# Side-chain substitutions in a minibinder against nitrogen regulatory protein P-II

The target is nitrogen regulatory protein P-II: MEMHKAKRVEIIIEAPMERRLTEALVAAGVTGFTILPVLGGSGRSGVWSREGQVSRAGGMVAFICILKEERLDTLLKRAMPLVAHHIGVVSVTDCDVMRAERF

The starting binder is: SKNLPVTEESVKKLLRKIIDETAGEEFTKDQLQDLYMRILQKYFSRAKIFMLITNESLWIDVDGKVFALKLIKNGDKYRPVDVEYMPLN

All structures and binding effects here are model predictions, and experiments might show something different.

## Step 1

The binder receives isoleucine in place of Trp59, leucine in place of Ile60, tyrosine in place of Val66 and glutamate in place of Leu88. Trp59 lies against target Asp73, Leu76, Lys77 and Met80. Val66 and, marginally, Ile60 also meet Met80, while Leu88 touches target Arg78.

Computed binding goes down, and the start remains the parent sequence. The variant cannot be placed reliably on the target, so the cause is unresolved.

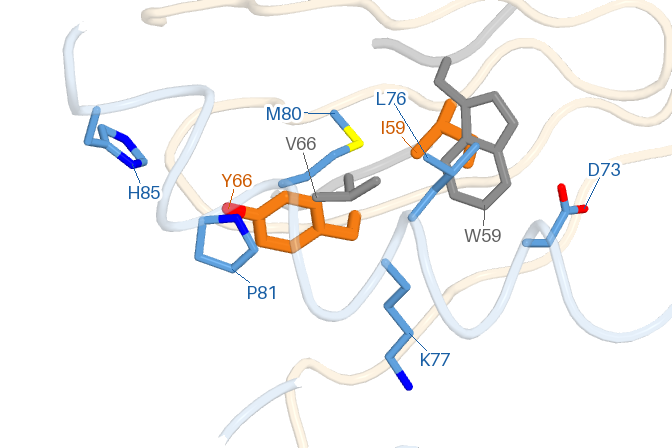
Isoleucine in place of Trp59 and tyrosine in place of Val66 (old side chains gray, new orange), near target Asp73, Lys77 and Met80 (blue). Each close-up shows one of several predicted models, with close polar atoms joined by dashes; the discussion ignores those that don't recur across predictions.

## Step 2

This step puts leucine in place of Asn55, phenylalanine in place of Asp61, threonine in place of Gly64 and isoleucine in place of Val66. On the target, the old residues respectively hydrogen-bond to Asp94, contact Ala84, graze His85 and rest on Met80.

The set is expected to hurt and is dropped. No dependable binding geometry emerges to single out a cause.

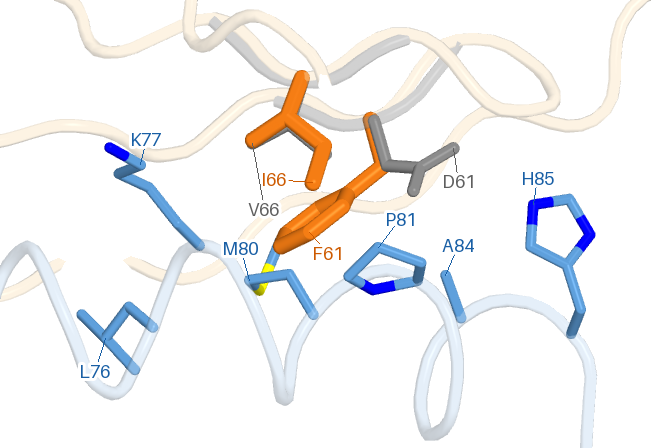
Isoleucine in place of Val66 and phenylalanine in place of Asp61, overlaid on the parent pose near target Met80 and Ala84.

## Step 3

A binder loop takes lysine in place of Thr54 and threonine in place of Glu56. Thr54 touches target Val92; Glu56 pairs with target Lys7 but also lies near the target's acidic Glu69 and Asp94.

The pair is predicted to weaken binding greatly, and the parent sequence stands. The new contacts are uncertain, though a charged lysine may sit poorly beside nonpolar Val92.

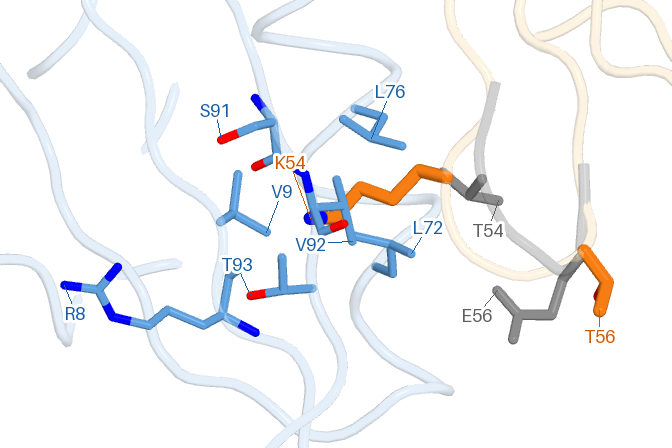
Lysine in place of Thr54 and threonine in place of Glu56, overlaid on the parent pose near target Leu72 and Val92.

## Step 4

The substitutions are lysine in place of Asn55, which hydrogen-bonds to target Asp94, and tryptophan in place of Met86, which leans on target Lys77.

This variant is expected to be a weaker binder and is set aside. Its placement is unclear, so a lost hydrogen bond and crowding by the large indole ring are only possibilities.

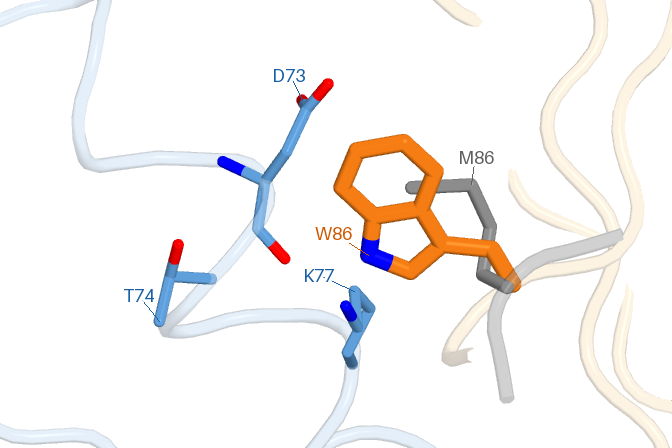
Tryptophan in place of Met86, overlaid on the parent pose near target Asp73, Thr74 and Lys77.

## Step 5

Serine in place of Asp63 accompanies phenylalanine in place of Val66. The loop aspartate just reaches target His85, and the strand valine contacts target Met80.

The combination is computed to be unfavorable and is not kept. There is no trustworthy model of the complex, but the ring may need more room than valine leaves.

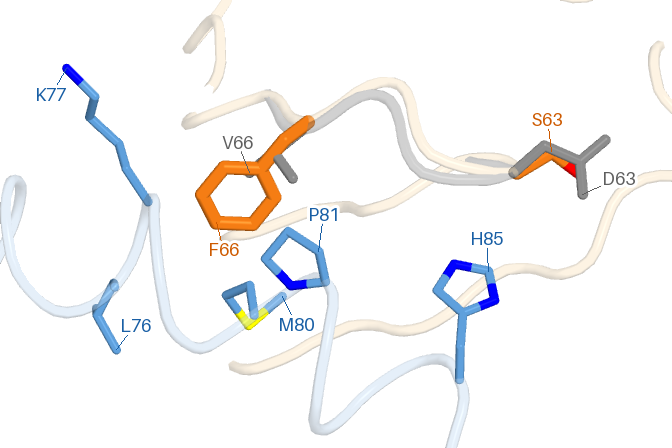
Phenylalanine in place of Val66 and serine in place of Asp63, overlaid on the parent pose near target Met80 and His85.

## Step 6

The sole substitution is phenylalanine in place of Leu52, a first-strand residue nestled among target Leu76, Met80, Val90 and Val92.

Computed binding goes down, so leucine stays. The variant has no well-defined bound position. Since both side chains are hydrophobic, the likely difficulty is shape: a rigid ring may not fit where a branched chain does.

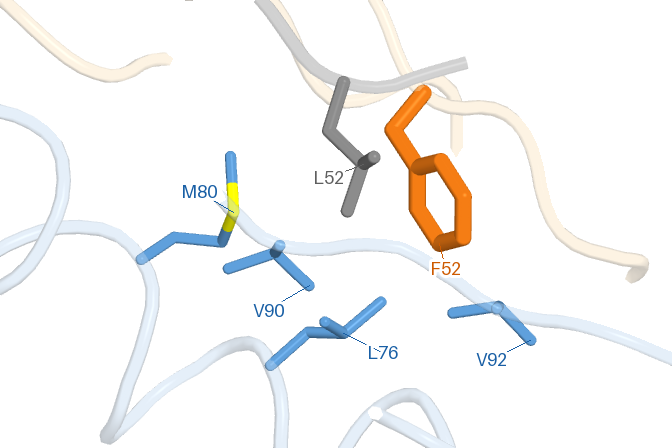
Phenylalanine in place of Leu52, with target Leu76, Met80, Val90 and Val92.

## Step 7

The binder takes asparagine in place of Glu56, the salt-bridge partner of target Lys7, and aspartate in place of Met86, which lies along target Lys77.

Together they are expected to hurt severely, and neither is retained. The contacts cannot be assigned with confidence. A short carboxylate may be a poor replacement for methionine against lysine's hydrocarbon stem, despite the complementary charge.

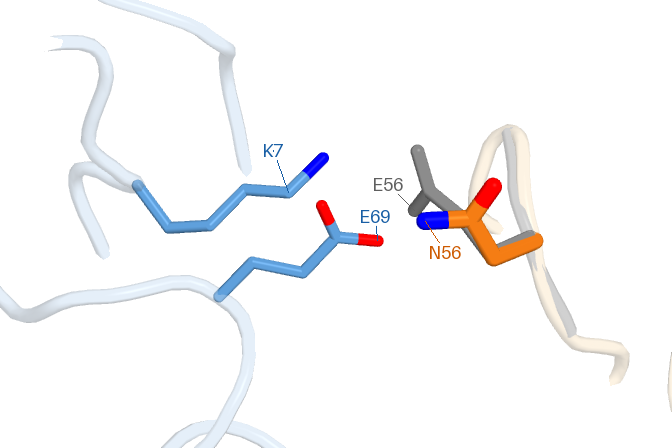
Asparagine in place of Glu56, overlaid on the parent pose near target Lys7 and Glu69.

## Step 8

The binder's second strand receives alanine in place of Asp61, which presses against target Ala84.

Computed binding goes up sharply, and this variant becomes the parent sequence. Ala61 only brushes Ala84, so the gain probably comes from removing a liability: a carboxylate against a nonpolar surface gives up water without gaining a partner. Other modelled contacts also shift, with binder Glu56 now beside target Asp73.

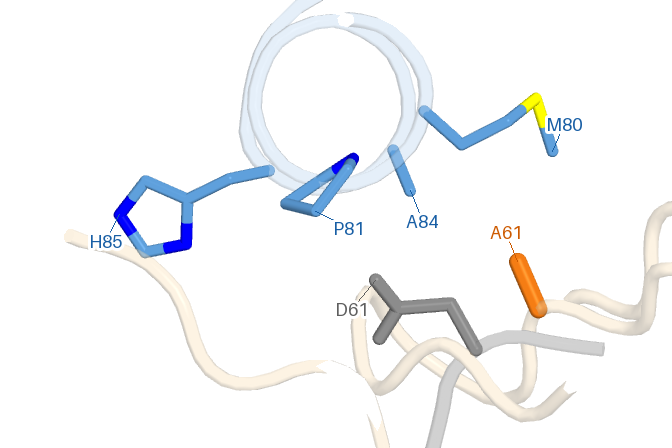
Alanine in place of Asp61, with target Met80, Pro81, Ala84 and His85.

## Step 9

Next comes leucine in place of Met86, the binder loop residue resting on target Lys77.

Computed binding is essentially unchanged, and the parent sequence keeps methionine. Leucine makes the same contact, suggesting that either nonpolar chain can cover the lysine stem.

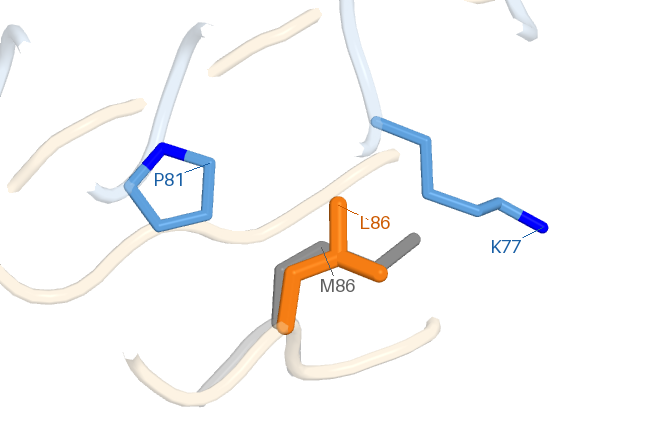
Leucine in place of Met86, with target Lys77 and Pro81.

## Step 10

This step combines lysine in place of Glu56 with phenylalanine in place of Trp59. Glu56 touches the like-charged target Asp73. Trp59 hydrogen-bonds to that aspartate and covers it along with target Leu76, Lys77 and Met80.

The pair is predicted to strengthen binding and is carried forward. Phe59 covers the same helical patch without the hydrogen bond, Lys56 contacts Asp73, and binder Asn55 loses its packing against target Glu69. Relief of charge repulsion, a better-fitting ring or both could account for the gain.

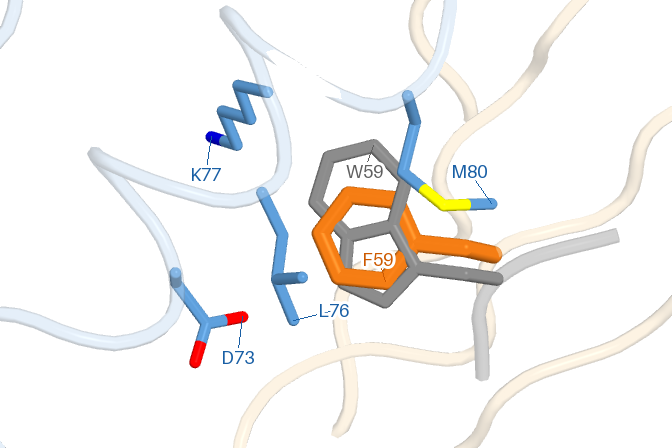
Phenylalanine in place of Trp59, with target Asp73, Leu76, Lys77 and Met80.

## Step 11

The binder receives serine in place of Leu52, which in this parent sequence sits on the target's strand residues Val90 and Val92.

The substitution is computed to be strongly unfavorable and is discarded. Ser52 scarcely reaches target Leu76 and Val92. Binder Asn55 gains packing and a backbone hydrogen bond with target Glu69, but binder Glu84 loses its salt bridge to target Lys77. The small polar side chain probably leaves the hydrophobic patch underfilled.

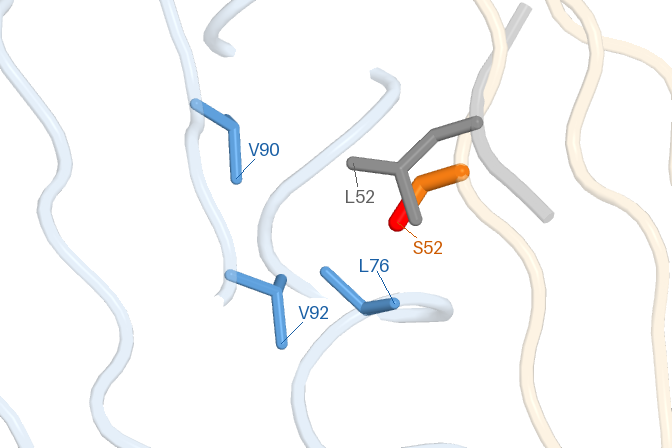
Serine in place of Leu52, with target Leu76, Val90 and Val92.

## Step 12

Tryptophan in place of Phe59 is paired with glutamine in place of Glu84. Phe59 covers target Asp73, Leu76, Lys77 and Met80, while Glu84 forms an ion pair with that lysine.

The result is expected to be a weaker binder, so the parent sequence holds. Trp59 keeps the packing and regains its hydrogen bond to Asp73, and binder Asn55 again meets target Glu69, but Gln84 finds no lasting partner. The missing salt bridge is a plausible cause, although the larger ring may contribute.

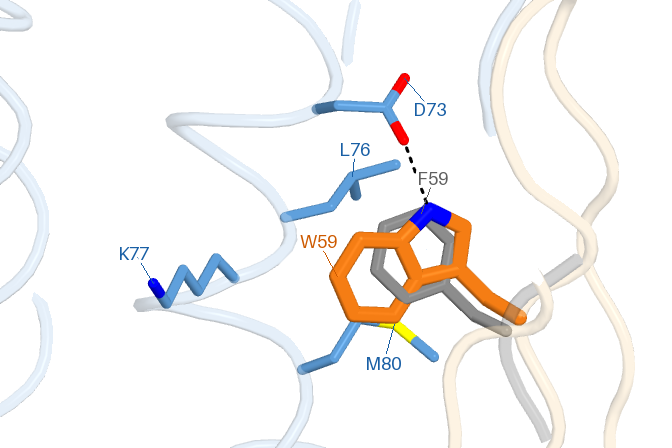
Tryptophan in place of Phe59, with target Asp73, Leu76, Lys77 and Met80.

## Step 13

The variant carries proline in place of Leu52, alanine in place of Lys56, asparagine in place of Glu84 and alanine in place of Leu88. Leu52 contacts target Val90 and Val92, Lys56 target Asp73, and Glu84 target Lys77. Leu88 spans target Pro81, Leu82 and His85.

Computed binding goes down steeply, and the set is rejected. Pro52 meets target Leu76 and Met80 instead of the valines, Asn84 loses the salt bridge, and Ala88 retains only His85. Ala56 still touches Asp73, and binder Asn55 picks up target Glu69. Several losses probably add up, and proline may also distort the strand.

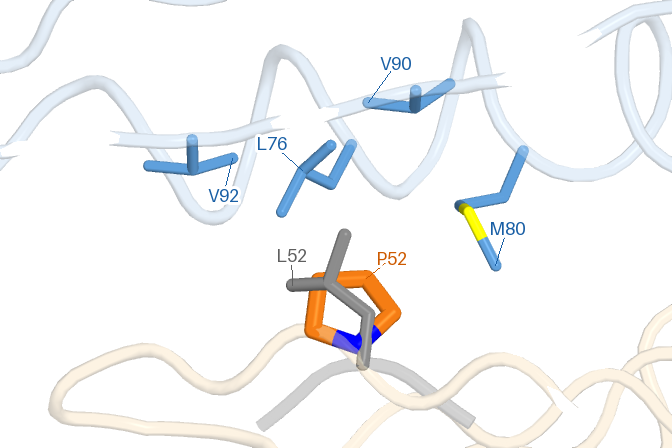
Proline in place of Leu52, with target Leu76, Met80, Val90 and Val92.

## Step 14

The variant carries tyrosine in place of Lys48, glutamine in place of Phe50, histidine in place of Lys56 and leucine in place of Met86. Lys48 and Phe50 have no persistent target contact in this parent sequence; Lys56 touches target Asp73, and Met86 target Lys77.

The set is expected to help and gives the new parent sequence. Tyr48 lies against target Arg44, His56 hydrogen-bonds to target Glu69, Gln50 skims target Ala84, and Leu86 stays on Lys77. Leu86 alone is neutral in step 9, so the gain likely lies elsewhere, perhaps in the new hydrogen bond or the aromatic ring's attraction to arginine.

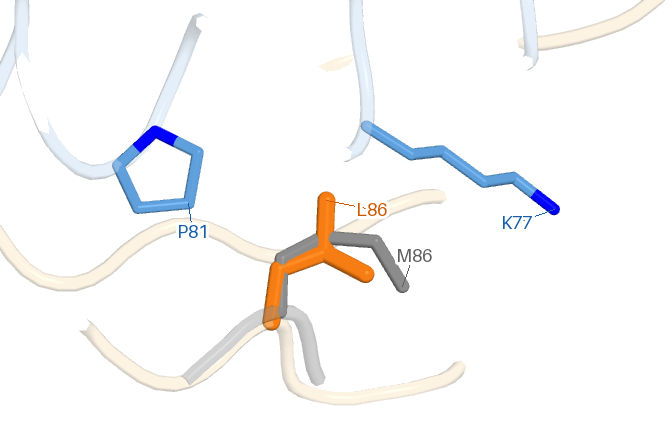
Leucine in place of Met86, with target Lys77 and Pro81.

## Step 15

This step puts phenylalanine in place of Asn55, tyrosine in place of Phe59, methionine in place of Val66 and aspartate in place of Asn89. The asparagines lightly touch target Glu69 and Arg20, respectively. Phe59 covers target Asp73, Leu76, Lys77 and Met80, and Val66 meets target Met80 and Pro81.

The combination is predicted to weaken binding greatly and is not adopted. Yet Phe55 rests on Glu69, Asp89 forms a salt bridge with Arg20, and Met66 keeps valine's partners. Tyr59 hydrogen-bonds to Asp73 but loses Met80. Its hydroxyl may displace the ring, though the contacts do not readily explain so large a loss.

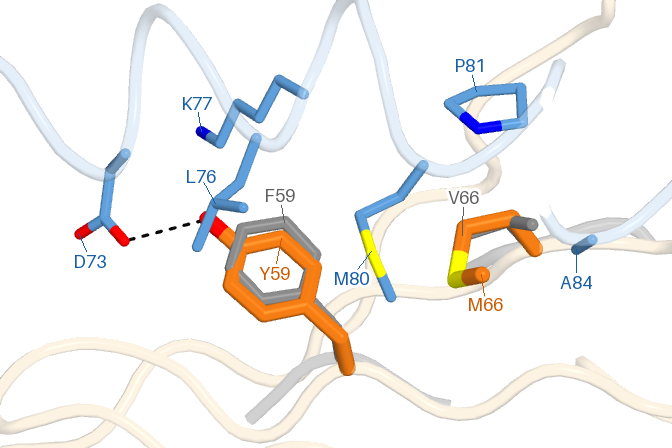
Tyrosine in place of Phe59 and methionine in place of Val66, with target Asp73, Lys77, Met80 and Pro81.

## Step 16

The binder takes valine in place of Leu86, which lies against target Lys77.

Computed binding stays about level, and leucine is retained. Val86 touches target Pro81 as well as Lys77, and binder Leu52 gains target Leu76. The position appears tolerant of modestly sized nonpolar side chains.

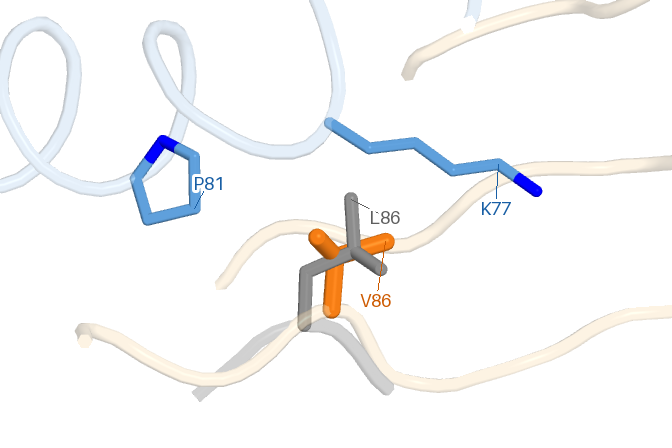
Valine in place of Leu86, with target Lys77 and Pro81.

## The resulting design and the target's preferences

The best design is that of step 14: SKNLPVTEESVKKLLRKIIDETAGEEFTKDQLQDLYMRILQKYFSRAYIQMLITNHSLFIAVDGKVFALKLIKNGDKYRPVDVEYLPLN

It differs from the start by Tyr48, Gln50, His56, Phe59, Ala61 and Leu86. It is expected to be a much stronger binder, and its interface is modelled with confidence.

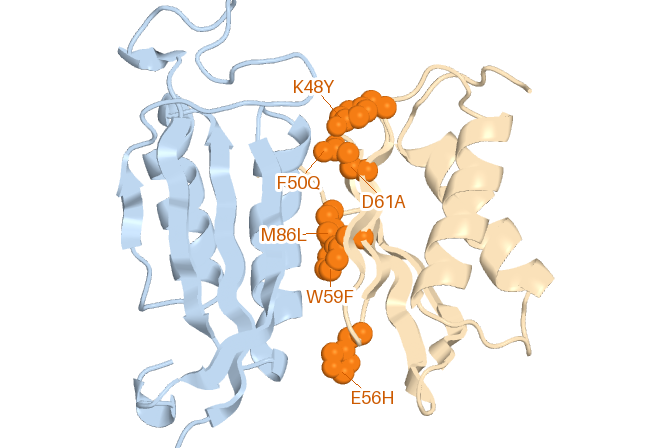
The whole final complex, with the target pale blue, the binder pale orange and side chains that differ from the start as orange spheres.

The predictions favor nonpolar coverage of the target's helix and neighboring strand. Binder Phe59 covers target Leu76, Lys77 and Met80, while binder Leu52 sits on target Val90 and Val92. Binder Val66 and Leu88 extend the coverage around target Pro81. At binder position 86, methionine, leucine and valine serve about equally. The clearest single preference is for alanine over aspartate at binder position 61, facing target Ala84.

Around this core, the favored design supplies complementary partners: Glu84 for target Lys77, hydrogen bonds from Thr54 and Ser57 to target Asp73 and from His56 to target Glu69, and Tyr48 against target Arg44. None of these is tested in isolation.

The predictions disfavor both phenylalanine and serine at binder position 52. Less certainly, because the substitutions come in groups, they argue against enlarging Val66, removing the charge of Glu84 or placing an acid beside target Asp73.